# Designing an antibody Fv against a RidA family protein

The target was a RidA family protein from Paracoccaceae, and the binder was an antibody Fv with a heavy chain (HC) and a light chain (LC).

Target sequence: MGPAPLSPAVVIEDFVYLSGQVGIDPATGKIVEGGIEEQTRQTMENIKALLAAEGLTPDHVVKSLCFITDVANFTAMNGVYKTYFADPKPARSTVGIVLADPTLLVEIEVIAHRRAA

Starting design: VH: EVQLQESGPSLVKPSQTLSLTCSVTGDPVRVDMLSWIRKFPGNKLEYMGYIGPKGETSYHPSLKSRISITRDTSKNQHYLQLSSVTTEDTATYYCANMALRYWGEGTLVTVSA VL: DIVLTQSPATLSVTPGDSVSLSCRASQSVMYFLHWYQQKSHESPRLLIKYYSEPMSGIPSRFSGSGSGTDFTLSINSVETEDFGMYFCQQSSNGLITFGGGTKLEIK

Here is the predicted structure of the unmutated complex.
Amino acid sequence: MGPAPLSPAVVIEDFVYLSGQVGIDPATGKIVEGGIEEQTRQTMENIKALLAAEGLTPDHVVKSLCFITDVANFTAMNGVYKTYFADPKPARSTVGIVLADPTLLVEIEVIAHRRAA
Amino acid sequence: EVQLQESGPSLVKPSQTLSLTCSVTGDPVRVDMLSWIRKFPGNKLEYMGYIGPKGETSYHPSLKSRISITRDTSKNQHYLQLSSVTTEDTATYYCANMALRYWGEGTLVTVSA
Amino acid sequence: DIVLTQSPATLSVTPGDSVSLSCRASQSVMYFLHWYQQKSHESPRLLIKYYSEPMSGIPSRFSGSGSGTDFTLSINSVETEDFGMYFCQQSSNGLITFGGGTKLEIK
């Protein structure tokens, strides 16, 4: 498989724009088993790994977009999501949507700033 | 235009503490999170650990009983201490930003009786 | 730990040759595989991140490919300034690891 038509991260001055992440276990390449909490945890770990590759931590995140496939999962997603951020938390939008793979329950995209922490 | 420079003694005796300083010039906000990496004879690289923006540290498991990474943001300096060294700690030591994009020049430290 | 195995250990070539350097991971690292060059008496230089994305200013003769566990750094028409060590590095979990390196040397 050739490269996807996207960059994992794009850096413009102090801003770092990350591609959306999903609950794929990097070791297996498969969506993790379980429900929204397991997928959210893996999604956030993948975001951390991508931030680290850009020299950043969750403390540098200034904005997140959370996409969930069932709005009934909002509270459960939040329960995991909130453990990754200290105050001040990033600005955020959360929306219900349809994702291309029906086994995906969540996708999260973040924007970071090198001076935010 | 970030520049990193390691300094410290080039010879340390076994059982002593290896102490190195990394001085940062250019944009210190971008490098207030630094990593230390070492290269052994034979060209094996080992990531030693980092210090994060709130002072949190993460260390290689094999080193965590002996390593301390600290910093002084007012001096734009970061410090590595590795206690109880043996000859197996002989290596070239580098500091680098957390993304491993900007690296210092490296300093060879020899541990020898 | 994720072990990165680089091969060959040494590659002897003449300027103008095209070469491929291999890095194999003990488990999938997805796209979190990066390539470094280290010339004699210099610090490591990040060449390619996310296995296939060249850093700004890297000559177009360098390219990366692969997926998951098997990655390749290609140098099309080696130039004299390219001789040195090449390392892969992964960042897919909390512990960063490097490959053992490939030495690219003049024949």

The site on the target included the helix from Ala49 to Glu54, the following stretch to His60, segments around Pro8 and Pro26, and the tail carrying Arg114 and Arg115. Numbering runs sequentially along each chain. All structures and binding outcomes here were computed, not measured.

## 1. LC Y50Q/E53L

LC Tyr50 lay against target Pro8, Ala9, Leu50, Ala53 and Glu54, hydrogen bonding to the last, while LC Glu53 hydrogen bonded to target Ser7. Replacing them with glutamine and leucine was predicted to be severely damaging. No reliable pose emerged. Glutamine probably could not cover the surface that the ring had, although either substitution could have been responsible.

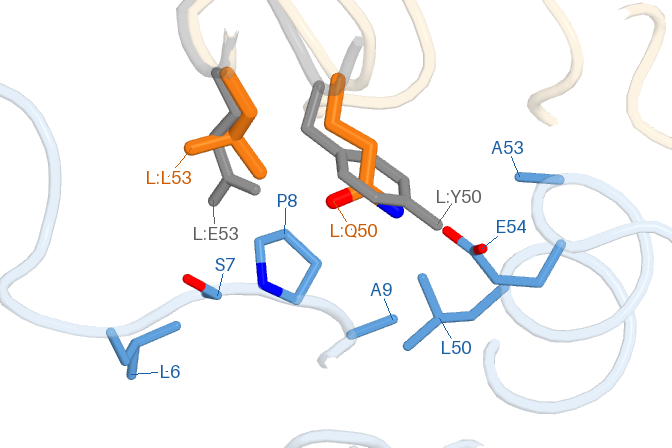
LC Y50Q/E53L overlaid on the earlier pose near target Ser7, Pro8 and Glu54, with old side chains gray, new ones orange and target residues blue. These views use one predicted model apiece and draw its polar contacts as dashes; the description keeps to bonds found in a majority of the models.

## 2. HC D27E/K54L/E56S and LC F32M

HC Asp27 and Lys54 formed salt bridges with target Arg115 and Asp59, respectively. HC Glu56 sat near that same aspartate, and LC Phe32 rested on target Ala49 and Leu50. Together, the substitutions were predicted to be highly damaging, leaving the binder's placement uncertain. Losing the lysine's salt bridge may have outweighed any relief of repulsion between the acids.

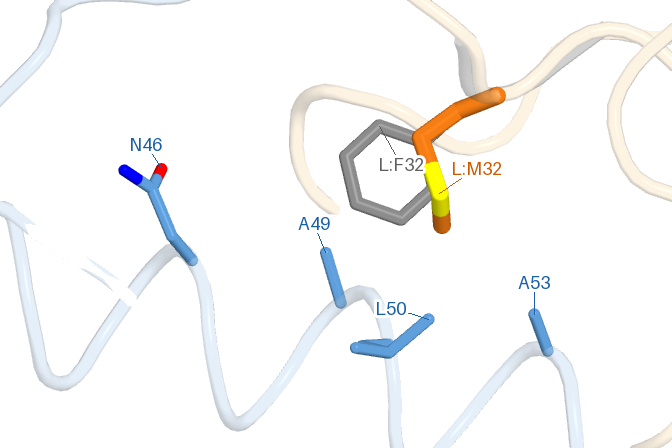
LC F32M beside target Asn46, Ala49, Leu50 and Ala53.

## 3. HC P53N/A99Y and LC Y51H/S52V

HC Pro53 contacted target Ala117, and HC Ala99 sat against target Glu54. LC Tyr51 and Ser52 only grazed the target around Pro3. This variant was predicted to be severely damaging and gave no dependable complex. Crowding by tyrosine in place of alanine was one plausible cause.

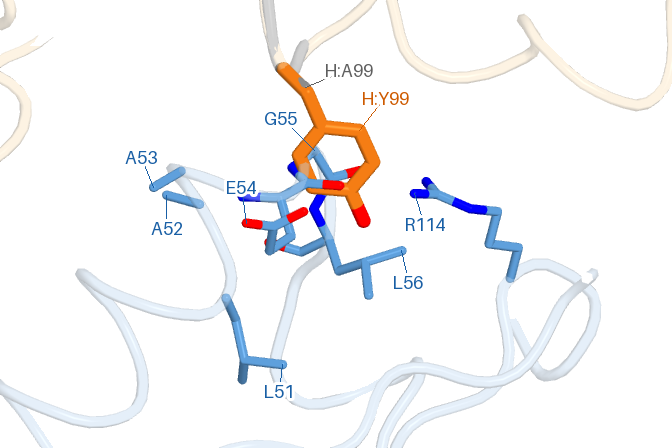
HC A99Y overlaid on the earlier pose near target Ala53, Glu54 and Gly55.

## 4. HC E56L and LC Y31R

HC Glu56 lay near the like charge of target Asp59, while LC Tyr31 leaned on target Pro8 and hydrogen bonded to target Gln21. The prediction for the pair was strongly damaging, with no clear pose. Aromatic rings stack well on proline, so arginine may have been a poor substitute, but its effect was not isolated.

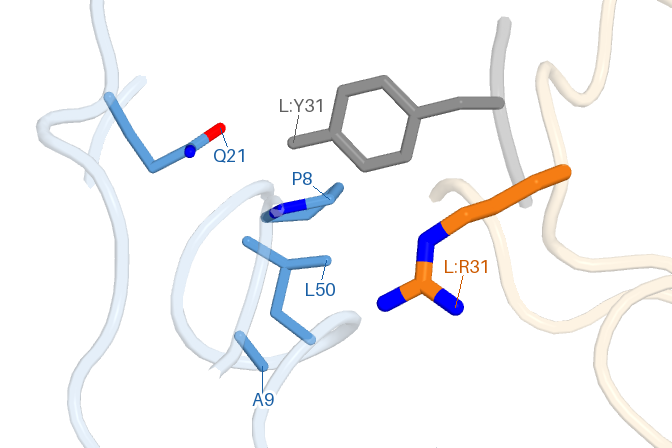
LC Y31R beside target Pro8, Ala9 and Gln21.

## 5. HC A99I

Isoleucine replaced HC Ala99, which touched target Glu54 at the end of the helix. This substitution alone was predicted to be severely damaging. The binder could not be placed reliably, suggesting too little room for a bulky, beta-branched side chain.

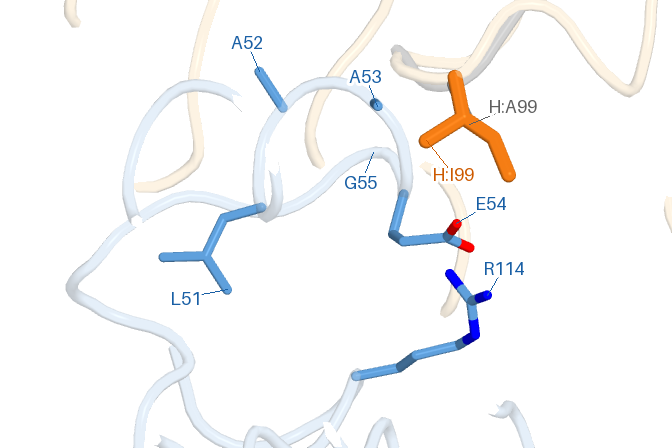
HC A99I overlaid on the earlier pose near target Glu54, Gly55 and Arg114.

## 6. HC A99L

The same HC alanine, next to target Glu54, became leucine. The change was predicted to be highly damaging, again without a trustworthy pose. Leucine branches farther from the backbone than isoleucine, so their shared problem was probably size.

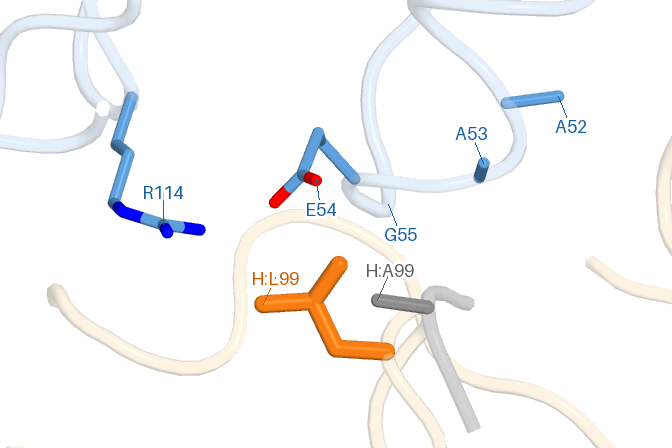
HC A99L beside target Ala53, Glu54 and Gly55.

## 7. LC F32L

LC Phe32, whose ring pressed on target Ala49 and Leu50, became leucine. The substitution was predicted to be advantageous, and this variant became the best design so far. Leucine made only light contact with target Ala49, Leu50 and Ala53. A smaller hydrophobic side chain may have let the surrounding loops settle more comfortably against the helix.

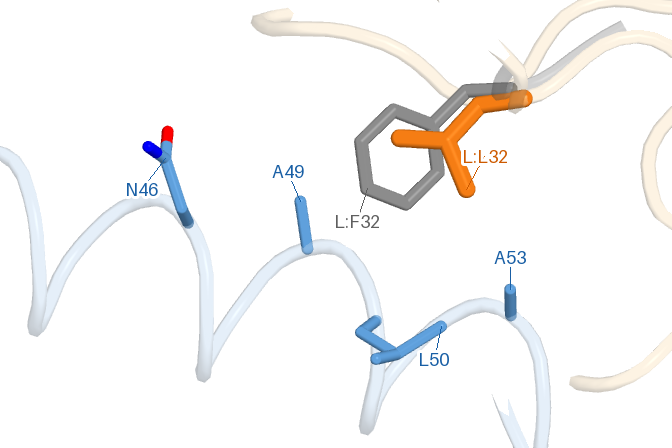
LC F32L beside target Ala49, Leu50 and Ala53.

## 8. HC R30L/G52T

Neither HC Arg30 nor HC Gly52 consistently touched the target in the best design so far, although the arginine had initially lain against target Arg114. Changing both was predicted to be advantageous, and they were carried forward with LC F32L.

HC Leu30 brushed target Arg114, HC Thr52 made no lasting contact, and HC Pro53 lost a contact with target Thr57. Removing a positive charge near the target's arginines may have helped, but the contacts did not clearly explain the gain.

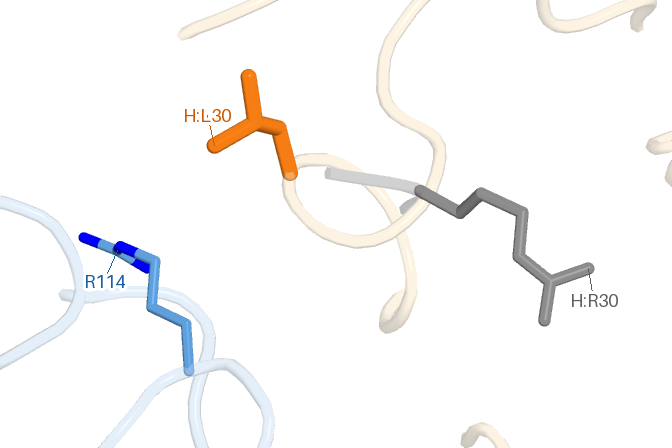
HC R30L near target Arg114, with the old binder overlaid on the new pose.

## 9. HC V29A/A99G

Two side chains were trimmed: HC Val29, which lay against target Arg114 and Arg115, and HC Ala99, beside target Glu54. The pair was predicted to be tolerated, with no clear change, and was not kept. HC Ala29 still reached target Arg115, while HC Gly99 skimmed target Ala52, Ala53 and Gly55. A new hydrogen bond from HC Asp32 to target His60 perhaps offset the reduced packing.

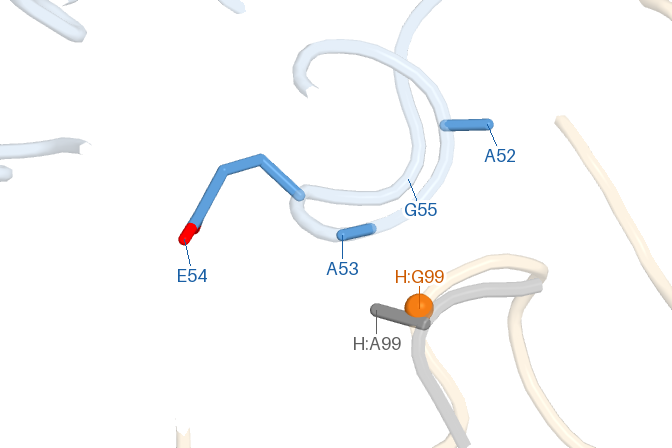
HC A99G beside target Ala52, Ala53, Glu54 and Gly55.

## 10. HC A99G

Here only HC Ala99, the neighbor of target Glu54, changed. Glycine was predicted to be tolerated but essentially neutral, so alanine stayed. The glycine loosely touched target Ala52 through Gly55. Given the isoleucine and leucine results, smallness seemed to matter more here than the methyl group's contact.

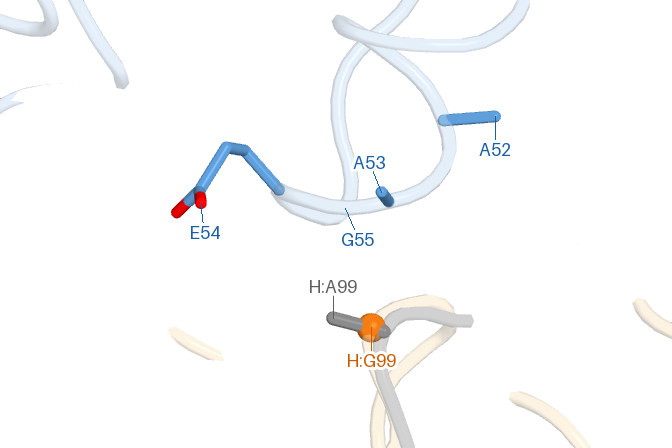
HC A99G with target residues Ala52 through Gly55.

## 11. HC M98F

Phenylalanine replaced HC Met98, which rested on target Ala52. This was predicted to be damaging. The ring reached target Gly55 as well as Ala52, but HC Val29 lost its contact with target Arg114. A rigid ring may have shifted the heavy chain where flexible methionine could adapt.

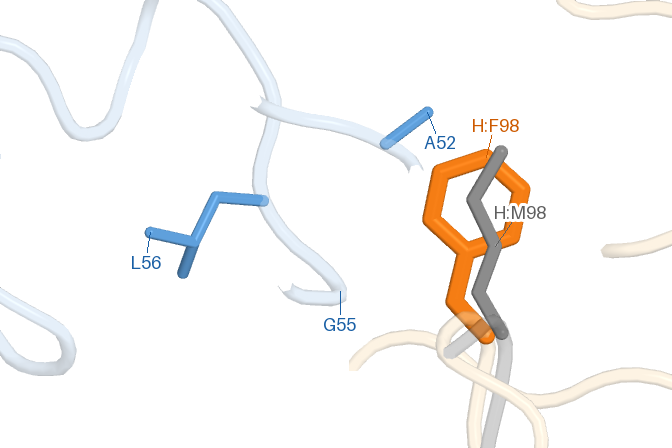
HC M98F beside target Ala52, Gly55 and Leu56.

## 12. HC L30R and LC L32F/E53M/P54L

HC Leu30, which grazed target Arg114, and LC Leu32, which lightly met the helix, reverted to their starting residues. LC Glu53, hydrogen bonded to target Ser7, also changed, as did LC Pro54, which had no stable contact. The combination was predicted to be damaging.

HC Arg30 formed a salt bridge with target Asp14 but approached the like charge of target Arg114. LC Phe32 pressed on target Ala49, Leu50 and Ala53, and LC Tyr50 and Tyr51 gained packing, whereas LC Met53 only brushed target Ser7 and Ala9. The reversions and the lost hydrogen bond may have outweighed the added contacts.

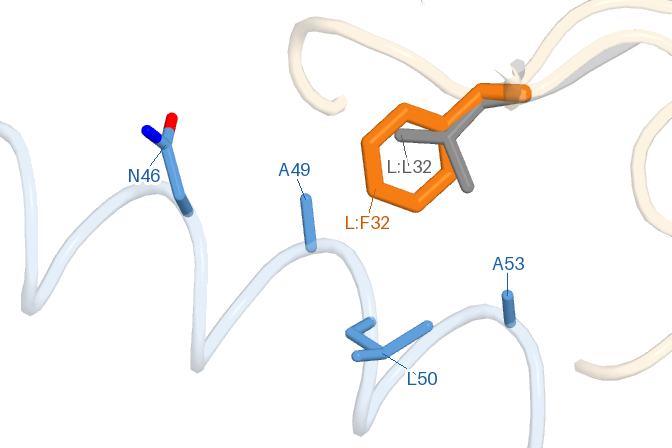
LC L32F beside target Ala49, Leu50 and Ala53.

## 13. HC V29Y/L30I/K54W and LC Y31G

HC Val29 contacted target Arg114 and Arg115, with HC Leu30 brushing the former. HC Lys54 paired with target Asp59, and LC Tyr31 engaged target Pro8 and Gln21. Substituting all four was predicted to be severely damaging, and no convincing pose remained. The lost salt bridge, the missing tyrosine ring and the added HC bulk were all possible causes.

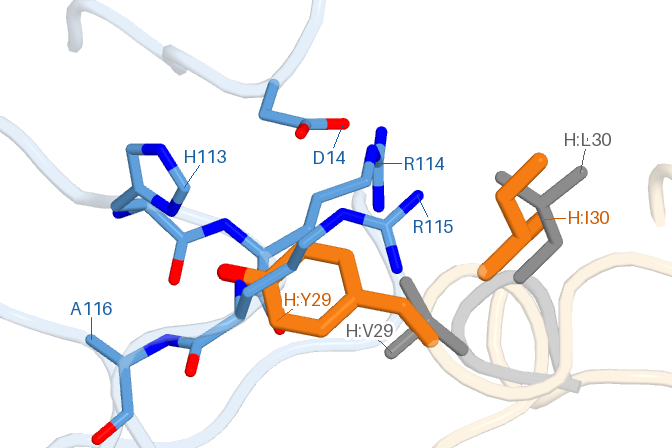
HC V29Y/L30I overlaid on the earlier pose near target Asp14, Arg114 and Arg115.

## 14. HC V29T and LC S28R

HC Val29 lay against target Arg114 and Arg115, while LC Ser28 touched target Ala27 and hydrogen bonded to the backbone of target Pro26. Predicted to be tolerated without clear benefit, these substitutions were not retained. HC Thr29 kept target Arg115, LC Arg28 lay along target Ala27 and Thr28, and LC Leu32 settled onto target Ala49. Gains and losses apparently balanced.

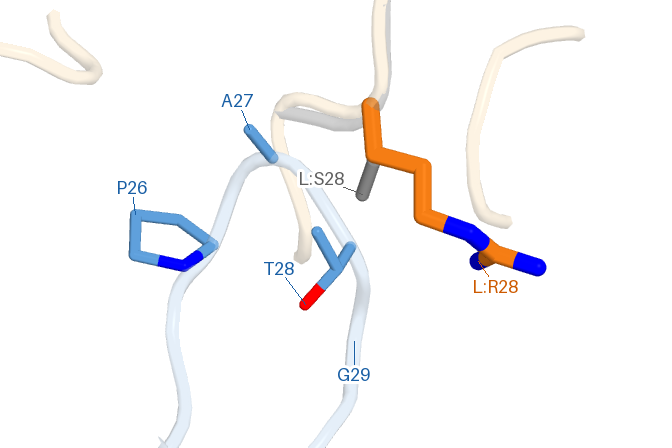
LC S28R beside target Pro26, Ala27 and Thr28.

## 15. HC V31G/M33L/P53D and LC S28R

HC Met33 rested on target Gly55 and Thr57, whereas HC Val31 and Pro53 had no persistent contacts. LC Ser28 still met target Pro26 and Ala27. This set was predicted to be advantageous, and all four substitutions entered the best design so far.

HC Leu33 now lay against target His60, HC Asp53 grazed target Ala117, and HC Gly31 had no regular partner. LC Arg28 stretched along target Ala27, Thr28 and Gly29. Packing also appeared between HC Lys54 and target Asp59, and between LC Leu32 and target Ala49. Since LC S28R had been part of a neutral variant, the HC changes probably contributed, though none was isolated.

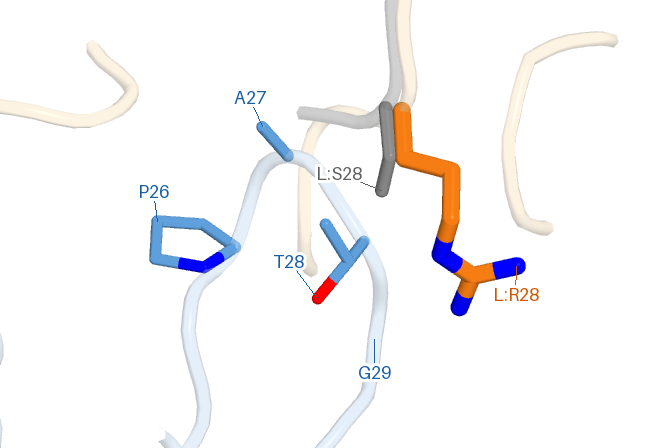
LC S28R beside target Ala27, Thr28 and Gly29.

## 16. HC L33Y and LC S91Y

Tyrosines replaced HC Leu33, which contacted target His60, and LC Ser91, which skimmed target Ala49 and Ala53. The result was predicted to be strongly damaging.

HC Tyr33 met target Thr57 and His60, and LC Tyr91 met target Ala52. However, HC Lys54 lost its packing against target Asp59, HC Asp53 came near that like charge, and LC Lys49 lost a hydrogen bond to the backbone of target Ala53. One or both rings probably pushed the interface out of register.

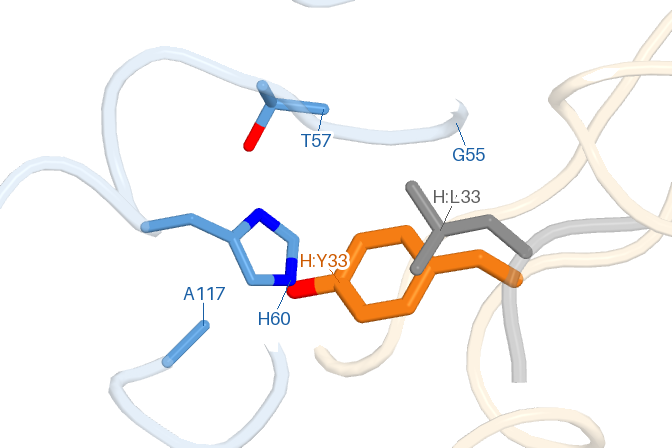
HC L33Y beside target Gly55, Thr57 and His60.

## 17. LC Y50A/E53K

LC Tyr50 covered target Pro8, Ala9, Leu50 and Ala53 and hydrogen bonded to target Glu54, while LC Glu53 bonded to target Ser7. Alanine and lysine in their places were predicted to be severely damaging, with no reliable pose. As in variant 1, the pair appeared important, but losing the ring could not be separated from changing the charge.

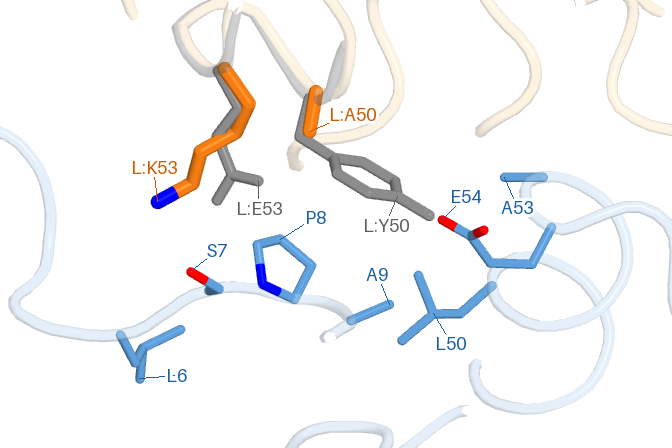
LC Y50A/E53K overlaid on the earlier pose near target Ser7, Pro8 and Glu54.

## 18. HC D27E and LC L32E

HC Asp27 formed a salt bridge with target Arg115, and LC Leu32 sat on target Ala49. Glutamate at both positions was predicted to be highly damaging, leaving the pose unresolved. Burying a charge against the nonpolar helix face was a likely cost, although lengthening the HC acid might also have disturbed its salt bridge.

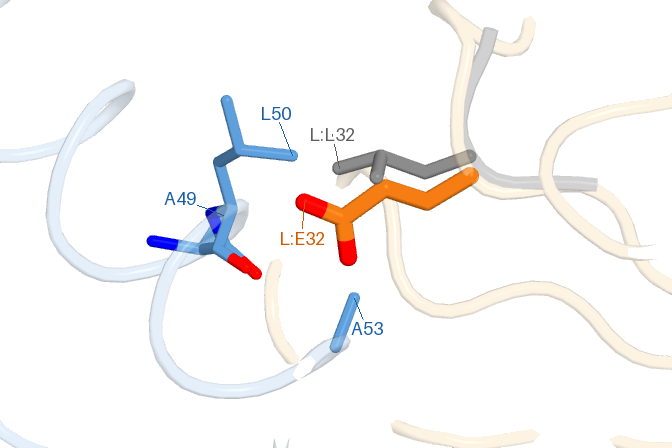
LC L32E overlaid on the earlier pose near target Ala49, Leu50 and Ala53.

## The final design and what the target wanted

The best design overall was variant 15, carrying HC R30L/V31G/M33L/G52T/P53D and LC S28R/F32L. It was predicted to be far better than the starting design, with a confidently modelled interface.

Final design: VH: EVQLQESGPSLVKPSQTLSLTCSVTGDPVLGDLLSWIRKFPGNKLEYMGYITDKGETSYHPSLKSRISITRDTSKNQHYLQLSSVTTEDTATYYCANMALRYWGEGTLVTVSA VL: DIVLTQSPATLSVTPGDSVSLSCRASQRVMYLLHWYQQKSHESPRLLIKYYSEPMSGIPSRFSGSGSGTDFTLSINSVETEDFGMYFCQQSSNGLITFGGGTKLEIK

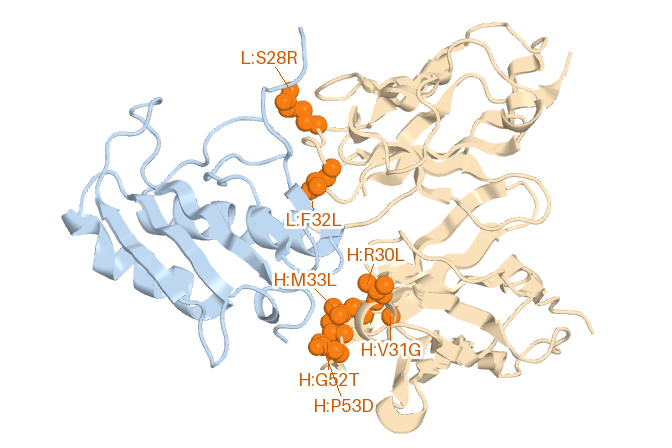
The final complex, with the target pale blue, the binder pale orange and side chains that differ from the start as orange spheres.

The predictions favored modest side chains against the target's helix and the stretch after it. The clearest evidence, from single substitutions, supported leucine over phenylalanine at LC 32, methionine over phenylalanine at HC 98, and alanine or glycine at HC 99. Leucines at HC 30 and HC 33 and arginine at LC 28 were favored only within combinations.

The modelled interface also appeared to rest on aromatic, hydrogen-bonding side chains around target Pro8: LC Tyr31 reaching target Gln21, and LC Tyr50 reaching target Glu54. Nearby, LC Glu53 hydrogen bonded to target Ser7. Salt bridges joined HC Asp27 to target Arg115, HC Lys54 to target Asp59, and LC Lys49 to target Glu54. None of these binder residues was changed alone, so their individual importance remained an inference.

Overall, the predictions favored keeping those tyrosines and polar partners while avoiding bulk at HC 99, extra rings along the helix and, probably, charge at LC 32.